# A minibinder on the acidic face of IscX

The surface covered by this binder brought together the N-terminal stretch of its target and the helices near the C terminus. It was rich in acidic side chains, with aromatic and aliphatic ones among them. The target was the Fe-S assembly protein IscX from Chloroflexota, or possibly one domain of it, and the binder was a helical miniprotein of 94 residues.

Target sequence: MLTWDASYEIALALREAHPDVDLERVGIEQLEQWVIALPDFSDDPAMANQGLLEAILRDWYEESSGV

Starting design: PSPVERVREYMRGVLDRARRGGAGRRYIKAAASALYRAAIMAGEDERALREVEDEIDRVERELLSLATPEEARRVREAFARLRELVEELRRRSA

Co-folded model of the target and the binder:
Amino acid sequence: MLTWDASYEIALALREAHPDVDLERVGIEQLEQWVIALPDFSDDPAMANQGLLEAILRDWYEESSGV
Amino acid sequence: PSPVERVREYMRGVLDRARRGGAGRRYIKAAASALYRAAIMAGEDERALREVEDEIDRVERELLSLATPEEARRVREAFARLRELVEELRRRSA
């Protein structure tokens, strides 16, 4: 069960779901929709905000880069 | 629930897993990311932000108590970066 609190785990799930995406081209609106669509996501979509989504994207980028 | 109440609930699970298996990289990252999220959600509420900062200190101490020397370096690095990011949030609010 993924809530907004589990932001690193959300980033891992996004990487698994979208292994070939160009992260530099991912917009915040697209990112939000992908999080909400995750099968294990179970939280209020209205609690998303730009700062949270940017943090998730940063985590995703770092995991994809091998560090 | 307040930002700190949410993160404390989540953190209980992370720390329980870390106690069983050690302060591995994934638990360090999960903890740091959740605390940063809590700081974002605290926003300009100074009391809430201070509670998140107190939780940052508590979680770091707990992870260090579980860590090997190599893990301890990773904990300190992750939490130093976390504190820098939180300071950036404070500057944007000021």

Every structure and binding outcome described here came from a prediction model, and none was measured. Each variant carried one substitution in the binder and was compared with the best design so far.

## Around the target's N-terminal stretch

The substitution p.Arg6Tyr, in the binder's first helix, scored far below the starting design. Arg6 had rested against the target's Asp5 and Met47 and formed salt bridges with its Asp5 and Asp43. With tyrosine, the model could not place the binder reliably. An aromatic ring cannot offset two carboxylates as arginine can, so the missing charge was a likely cause.

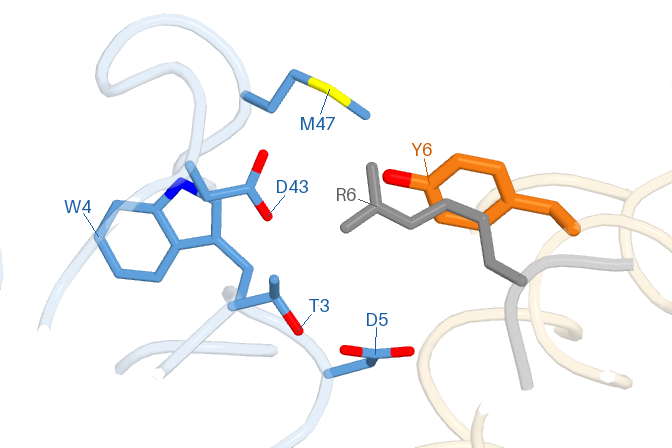
The p.Arg6Tyr substitution near target Asp5, Asp43 and Met47, with the old side chain in gray, the new one in orange and target residues in blue. These views use one predicted model apiece and draw its polar contacts as dashes; a bond that most other predictions lack is treated as absent in the text.

In the second helix, p.Ser33Trp gave a much poorer predicted binder. Ser33 had lain against the target's Tyr8, with a hydrogen bond from its backbone to target Ser7 and another bond to target Asp59. The tryptophan variant had no dependable docking position. There was probably too little room for an indole where the two proteins approached so closely.

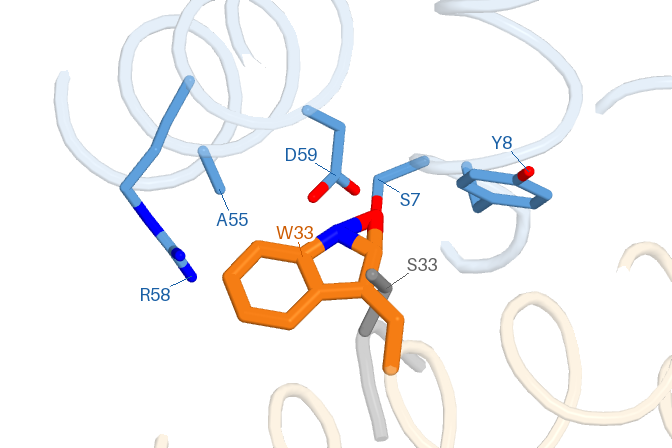
Position 33 in p.Ser33Trp, with target Ser7, Tyr8, Ala55, Arg58 and Asp59.

One turn along that helix, p.Arg37Phe scored above the starting design. Arg37 had touched the target's Trp4, Asp5 and Leu52, with a hydrogen bond to the Trp4 backbone and a salt bridge to Asp5. Phenylalanine gave up both polar bonds but kept all three neighbors and added target Met47. Elsewhere, binder Val7 gained contact with target Asp5 while binder Arg6 stopped nestling against it, and binder Met41 reached target Met47. This largely hydrophobic patch seemed to prefer a nonpolar partner. The variant became the best design so far.

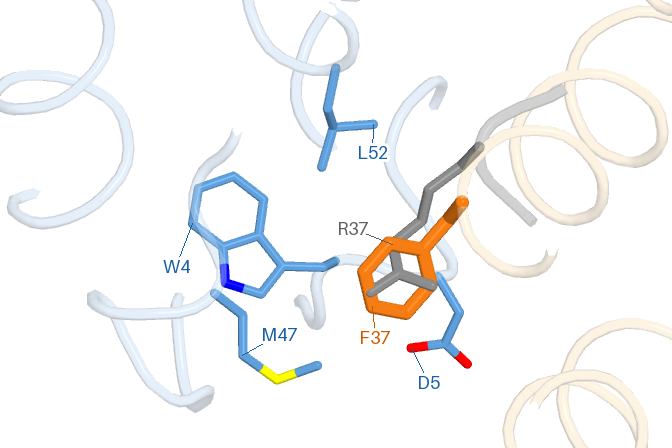
The p.Arg37Phe substitution beside target Trp4, Asp5, Met47 and Leu52.

## Target Tyr8 and its glutamate neighbors

With Phe37 in place, p.Lys29Ile, also in the second helix, fell far below the best design so far. Lys29 had done two jobs, lying along the target's Tyr8 and pairing with its Glu62 and Glu63. That combination suits lysine, a hydrocarbon chain with a charged tip. Isoleucine offered no charge, and the model found no trustworthy arrangement for the complex.

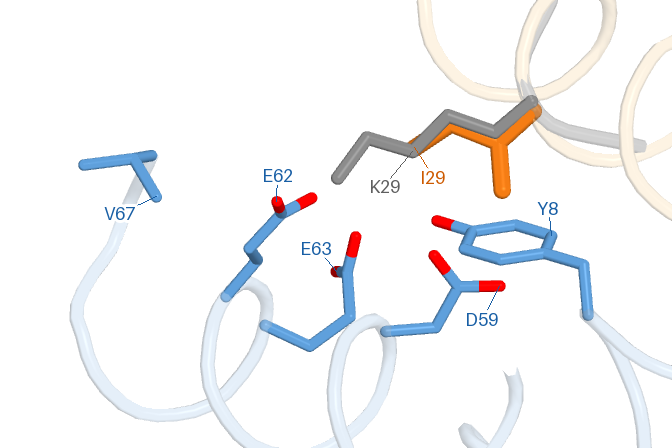
The p.Lys29Ile variant overlaid on the earlier design's pose, with target Tyr8, Asp59, Glu62 and Glu63.

An aromatic at the same position, p.Lys29Phe, made a poorer predicted binder. Phe29 still met the target's Tyr8, but both salt bridges were gone. Binder Ser33 traded its hydrogen bond to target Asp59 for bonds to target Ser7 and the Tyr8 backbone, and binder Tyr36 gained contact with target Leu52. These additions apparently did not make up for the lost charge pairs.

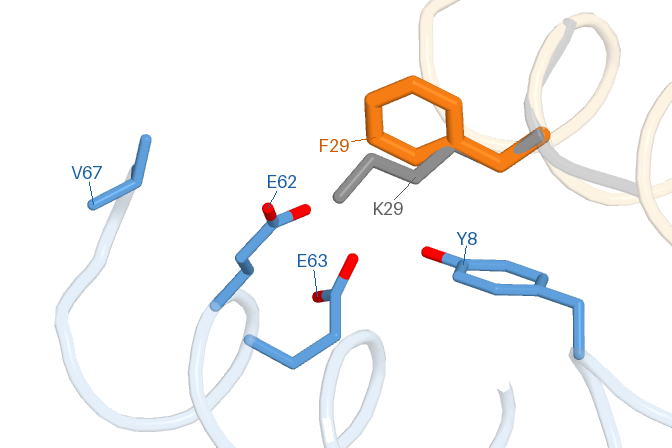
Position 29 in p.Lys29Phe, alongside target Tyr8, Glu62, Glu63 and Val67.

## Beside target Asp5

The second-helix substitution p.Ala34Val scored below the best design so far. Ala34 had only grazed the target's Asp5, whereas valine pressed against it. Binder Ser33 gained hydrogen bonds, but binder Val7 and Tyr10 stopped resting on target Asp5, and binder Met41 lost target Met47. The extra bulk may have made one contact by pushing others apart.

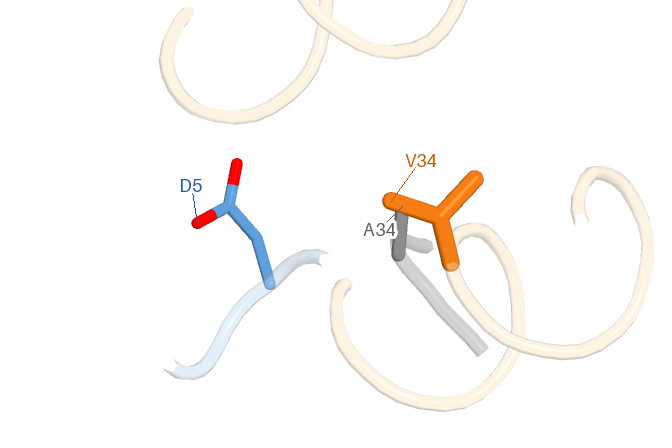
The p.Ala34Val substitution next to target Asp5.

Across in the first helix, p.Val7Ile left the prediction essentially unchanged. Isoleucine leaned on the target's Asp5 just as valine had. The added carbon seemed to be tolerated without finding anything useful to do, and Val7 was retained.

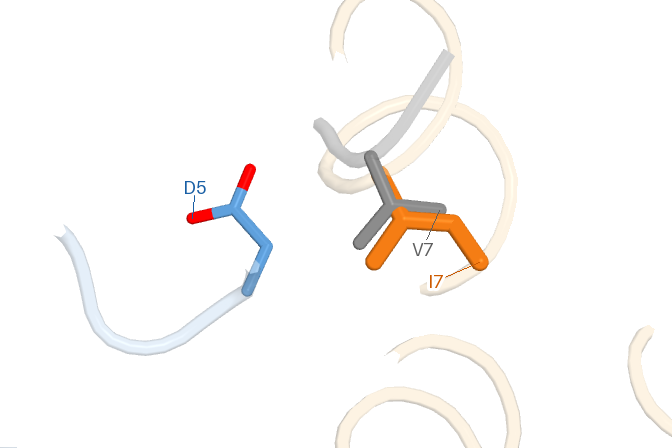
Position 7 in p.Val7Ile, with target Asp5.

## Along the target's C-terminal stretch

Near the start of the second helix, p.Arg25Asn produced a far poorer predicted binder. Arg25 had formed a salt bridge with the target's Glu63 and a hydrogen bond to the backbone of its terminal Val67. Asparagine held no lasting contact with the target, and binder Ser33 lost its bond to target Asp59. Though polar, asparagine was probably too short to bridge the gap, and it had no charge to draw the glutamate in.

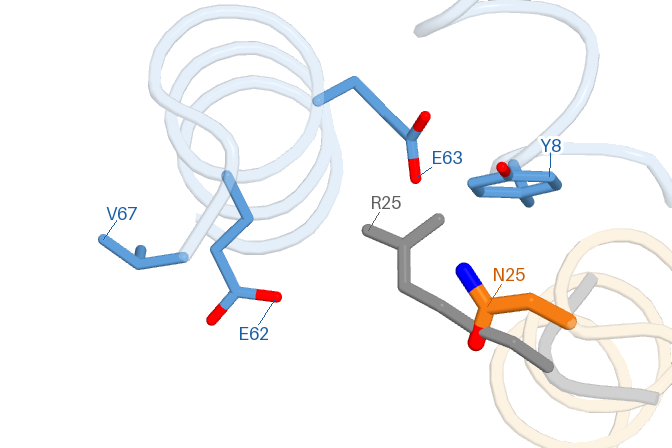
The p.Arg25Asn substitution with target Tyr8, Glu62, Glu63 and Val67.

The p.Arg25Tyr variant also scored below the best design so far. Tyrosine reached the target's Glu63 with a hydrogen bond, but the salt bridge and the link to target Val67 disappeared. Binder Lys29 switched one of its salt bridges from target Glu63 to Asp59. A neutral hydrogen bond looked like only a partial replacement for arginine's charge.

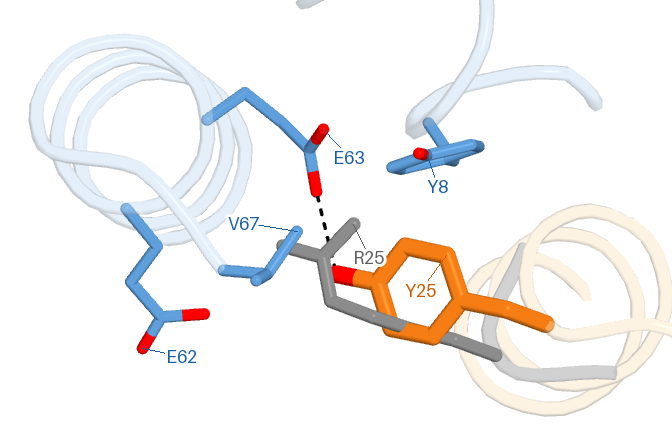
Position 25 in p.Arg25Tyr, near target Glu62, Glu63 and Val67.

Farther down the second helix, p.Ile40Val made no real difference to predicted binding. Ile40 had touched the target's Asn49 and Leu52, and the shorter valine kept only Asn49, while binder Ser33 gained a hydrogen bond to target Ser7. The Leu52 contact was evidently dispensable in this setting, or its loss was offset. Ile40 stayed.

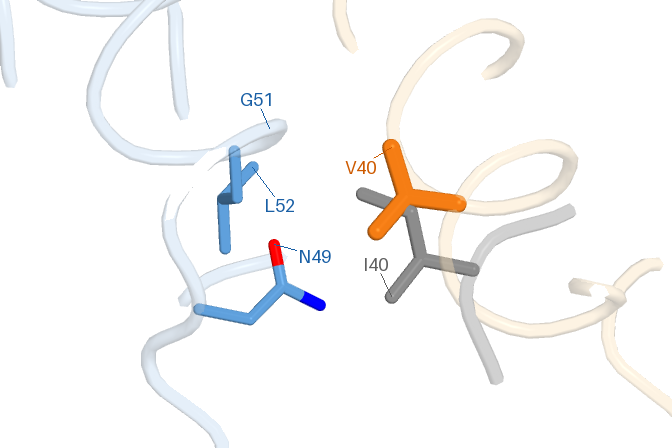
The p.Ile40Val substitution beside target Asn49, Gly51 and Leu52.

Back at position 29, p.Lys29Met was a poorer predicted binder than the best design so far. Methionine preserved the contact with the target's Tyr8 but could not pair with its Glu62 or Glu63. Binder Ser33 again exchanged target Asp59 for Ser7 and the Tyr8 backbone. Because methionine resembles lysine in shape and flexibility, this was the clearest hint that the positive charge itself mattered.

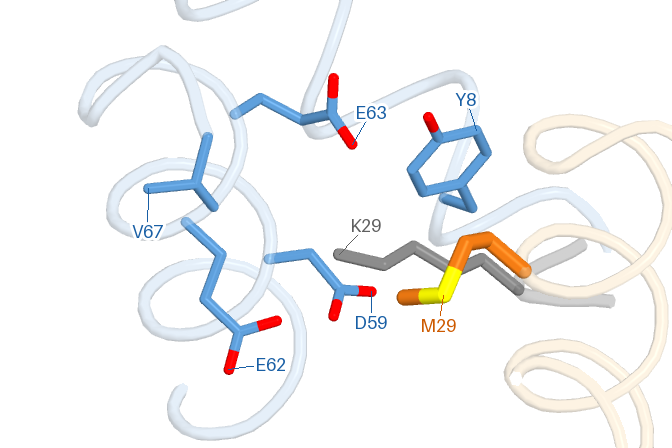
Position 29 in p.Lys29Met, with target Tyr8, Asp59, Glu62 and Glu63.

Next, p.Arg25Ile scored below the best design so far. Isoleucine had no persistent partner on the target, so arginine's bonds to target Glu63 and Val67 went unreplaced. Binder Lys29 also lost its salt bridge to target Glu62, and binder Met41 parted from target Met47. All three neutral replacements pointed to a need for positive charge here, although the contacts did not explain why asparagine fared worst.

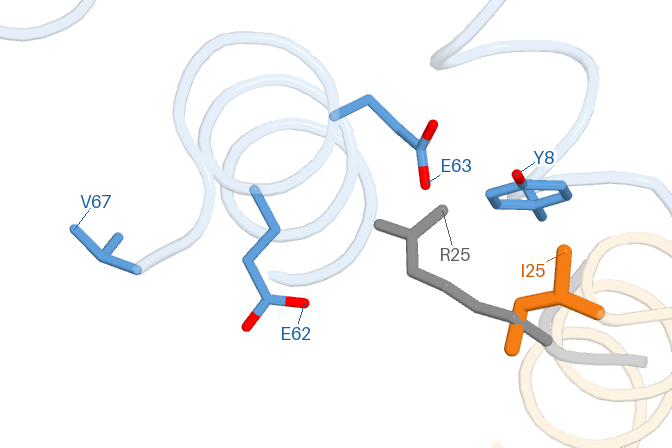
The p.Arg25Ile substitution near target Tyr8, Glu62, Glu63 and Val67.

## Target Tyr8 and Glu9, and the fourth-helix flank

In the second helix, p.Ala30Met gave a better predicted binder. Ala30 had only just reached the target's Tyr8 and Glu9, while methionine settled against both. Binder Ser33 gained a hydrogen bond to the target's Tyr8 backbone and lost the one to Asp59. Binder Arg26 came away from target Tyr8, and binder Lys29 from target Glu63. The long, flexible side chain plausibly filled space that alanine had left empty, outweighing those losses. The best design so far now carried Met30 and Phe37.

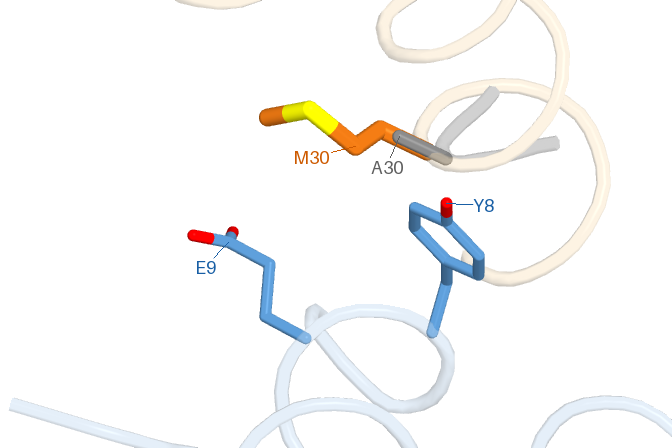
The p.Ala30Met substitution against target Tyr8 and Glu9.

Toward the end of the binder's fourth helix, p.Arg92Lys scored about level with that design. Arg92 had merely brushed the target's Glu54, and lysine made no sustained contact. A swap that preserved charge at the rim of the interface presumably had little to disturb, and it was not adopted.

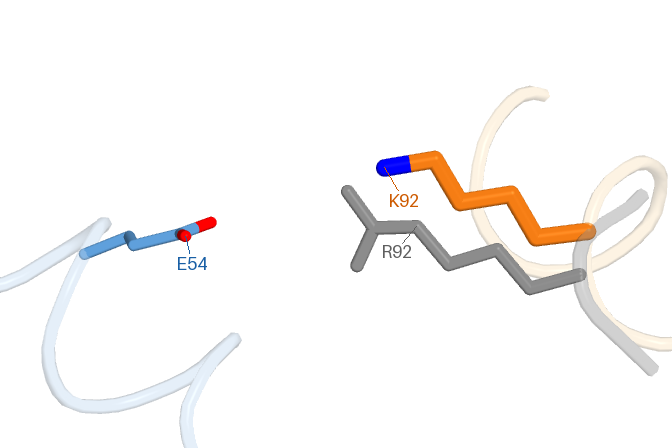
Position 92 in p.Arg92Lys, with target Glu54.

With p.Met30Ile, predicted binding dropped far below the best design so far. Isoleucine still touched the target's Tyr8 and Glu9, but the surroundings shifted. Binder Ser33 lost its bond to the target's Tyr8 backbone and made one to Ser7, binder Phe37 lost target Met47, and binder Ile40 lost target Asn49. Binder Arg6 regained contact with target Asp5 and Met47. These changes did not fully explain so large a fall. Isoleucine branches next to the backbone, unlike alanine or methionine, and may have fitted awkwardly.

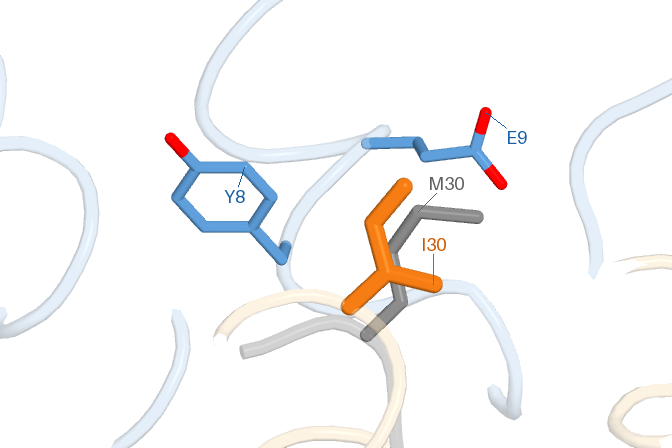
The p.Met30Ile substitution beside target Tyr8 and Glu9.

The first-helix variant p.Tyr10Glu was a far poorer predicted binder. Tyr10 had spread across the target's Asp5, Ala6 and Glu9 and hydrogen-bonded to Glu9. With glutamate, the binder's placement became too uncertain to interpret. The substitution removed a broad ring and put a negative charge where two acidic target residues lay, and either effect could have been responsible.

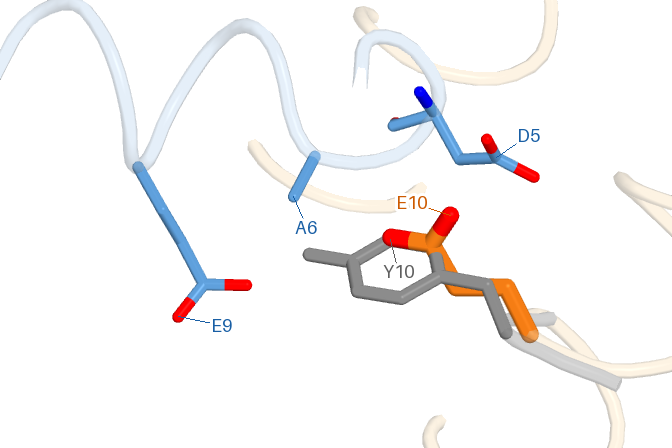
The p.Tyr10Glu variant overlaid on the earlier design's pose, with target Asp5, Ala6 and Glu9.

## The target's Trp4 patch and Arg58

At position 37, p.Phe37Glu scored far below the best design so far. Phenylalanine had sat among the target's Trp4, Asp5, Met47 and Leu52, and the glutamate variant yielded no credible bound structure. A carboxylate there would probably have been shielded from water by hydrophobic neighbors and repelled by target Asp5.

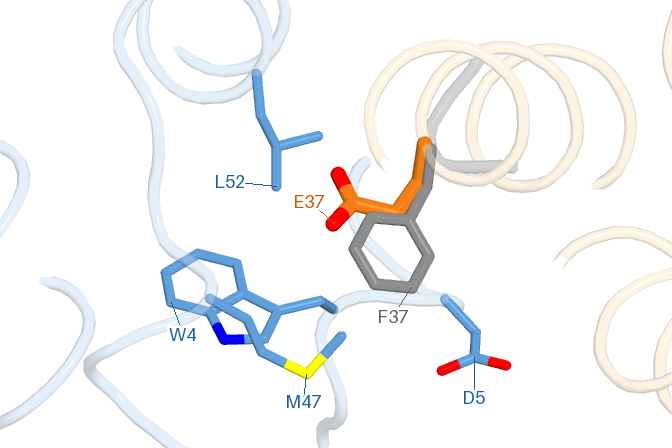
The p.Phe37Glu variant overlaid on the earlier design's pose, with target Trp4, Asp5, Met47 and Leu52.

The p.Phe37Pro variant scored above the best design so far. In place of phenylalanine's close contacts, proline only skimmed the target's Trp4, Asp5, Ser7 and Leu52. Binder Arg6 again lay against target Asp5 and Met47, and binder Ile40 moved from target Asn49 to Gly51. The direct contacts did not account for the gain, especially as proline usually strains a helix. A compact nonpolar residue, or a slight bend, may have let the neighbors seat better. Pro37 was carried forward with Met30.

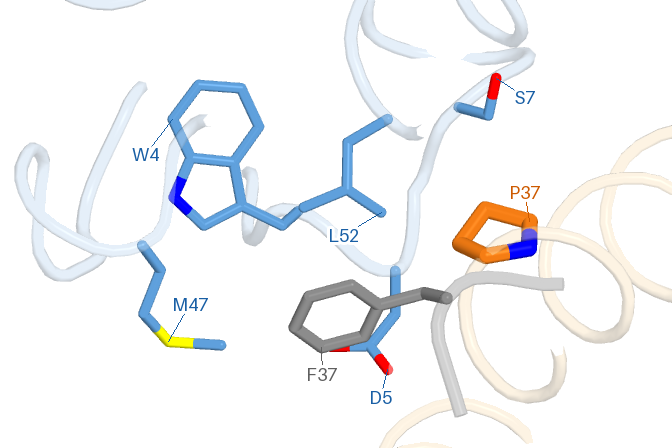
The p.Phe37Pro substitution with target Trp4, Asp5, Ser7, Met47 and Leu52.

In the fourth helix, p.Leu85Gln scored much the same as the best design so far. Leu85 had rested on the target's Arg58, which glutamine touched only lightly. That hydrophobic contact appeared to contribute little, and leucine was kept.

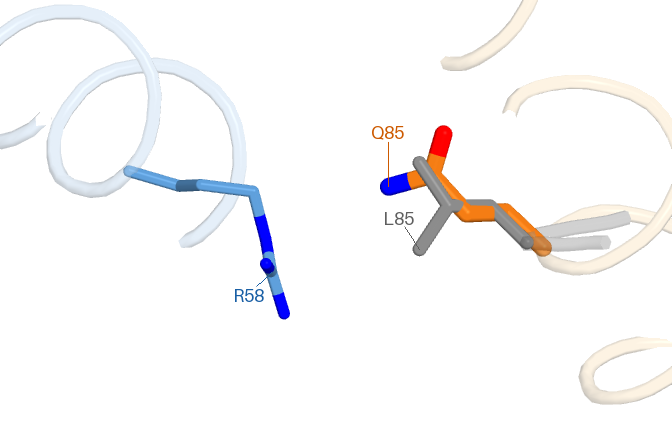
Position 85 in p.Leu85Gln, next to target Arg58.

## The complete interface

The best design overall differed from the start by p.Ala30Met and p.Arg37Pro, the latter reached by way of phenylalanine. It was a far better predicted binder than the starting design, and its interface was modelled with confidence.

Final design: PSPVERVREYMRGVLDRARRGGAGRRYIKMAASALYPAAIMAGEDERALREVEDEIDRVERELLSLATPEEARRVREAFARLRELVEELRRRSA

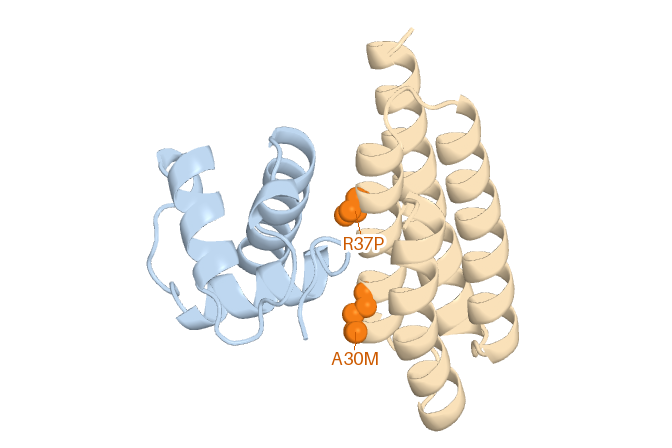
The whole final complex, with the target in pale blue, the binder in pale orange and the side chains that differ from the start as orange spheres.

## What this surface asks of a binder

The predictions favored long, positively charged side chains facing the target's acidic clusters. In the final model, binder Arg6 paired with target Asp5 and Asp43, binder Arg25 with target Glu63, and binder Lys29 with target Glu62 and Glu63. Every neutral replacement tried at these positions lowered predicted binding.

Between those anchors, the predictions favored a close fit. That meant tyrosine at binder position 10 over target Asp5, Ala6 and Glu9, flexible methionine at 30 against target Tyr8 and Glu9, and small residues at 33 and 34. Position 37 did best with a nonpolar residue, proline ahead of phenylalanine, while binder Met41 covered target Trp4, Met47 and Leu52 in the final model. Binder positions 7, 40, 85 and 92 each tolerated the one change tried.

The predictions argued against acidic side chains at binder positions 10 and 37, a bulky ring at 33, and branching next to the backbone at 30 or 34.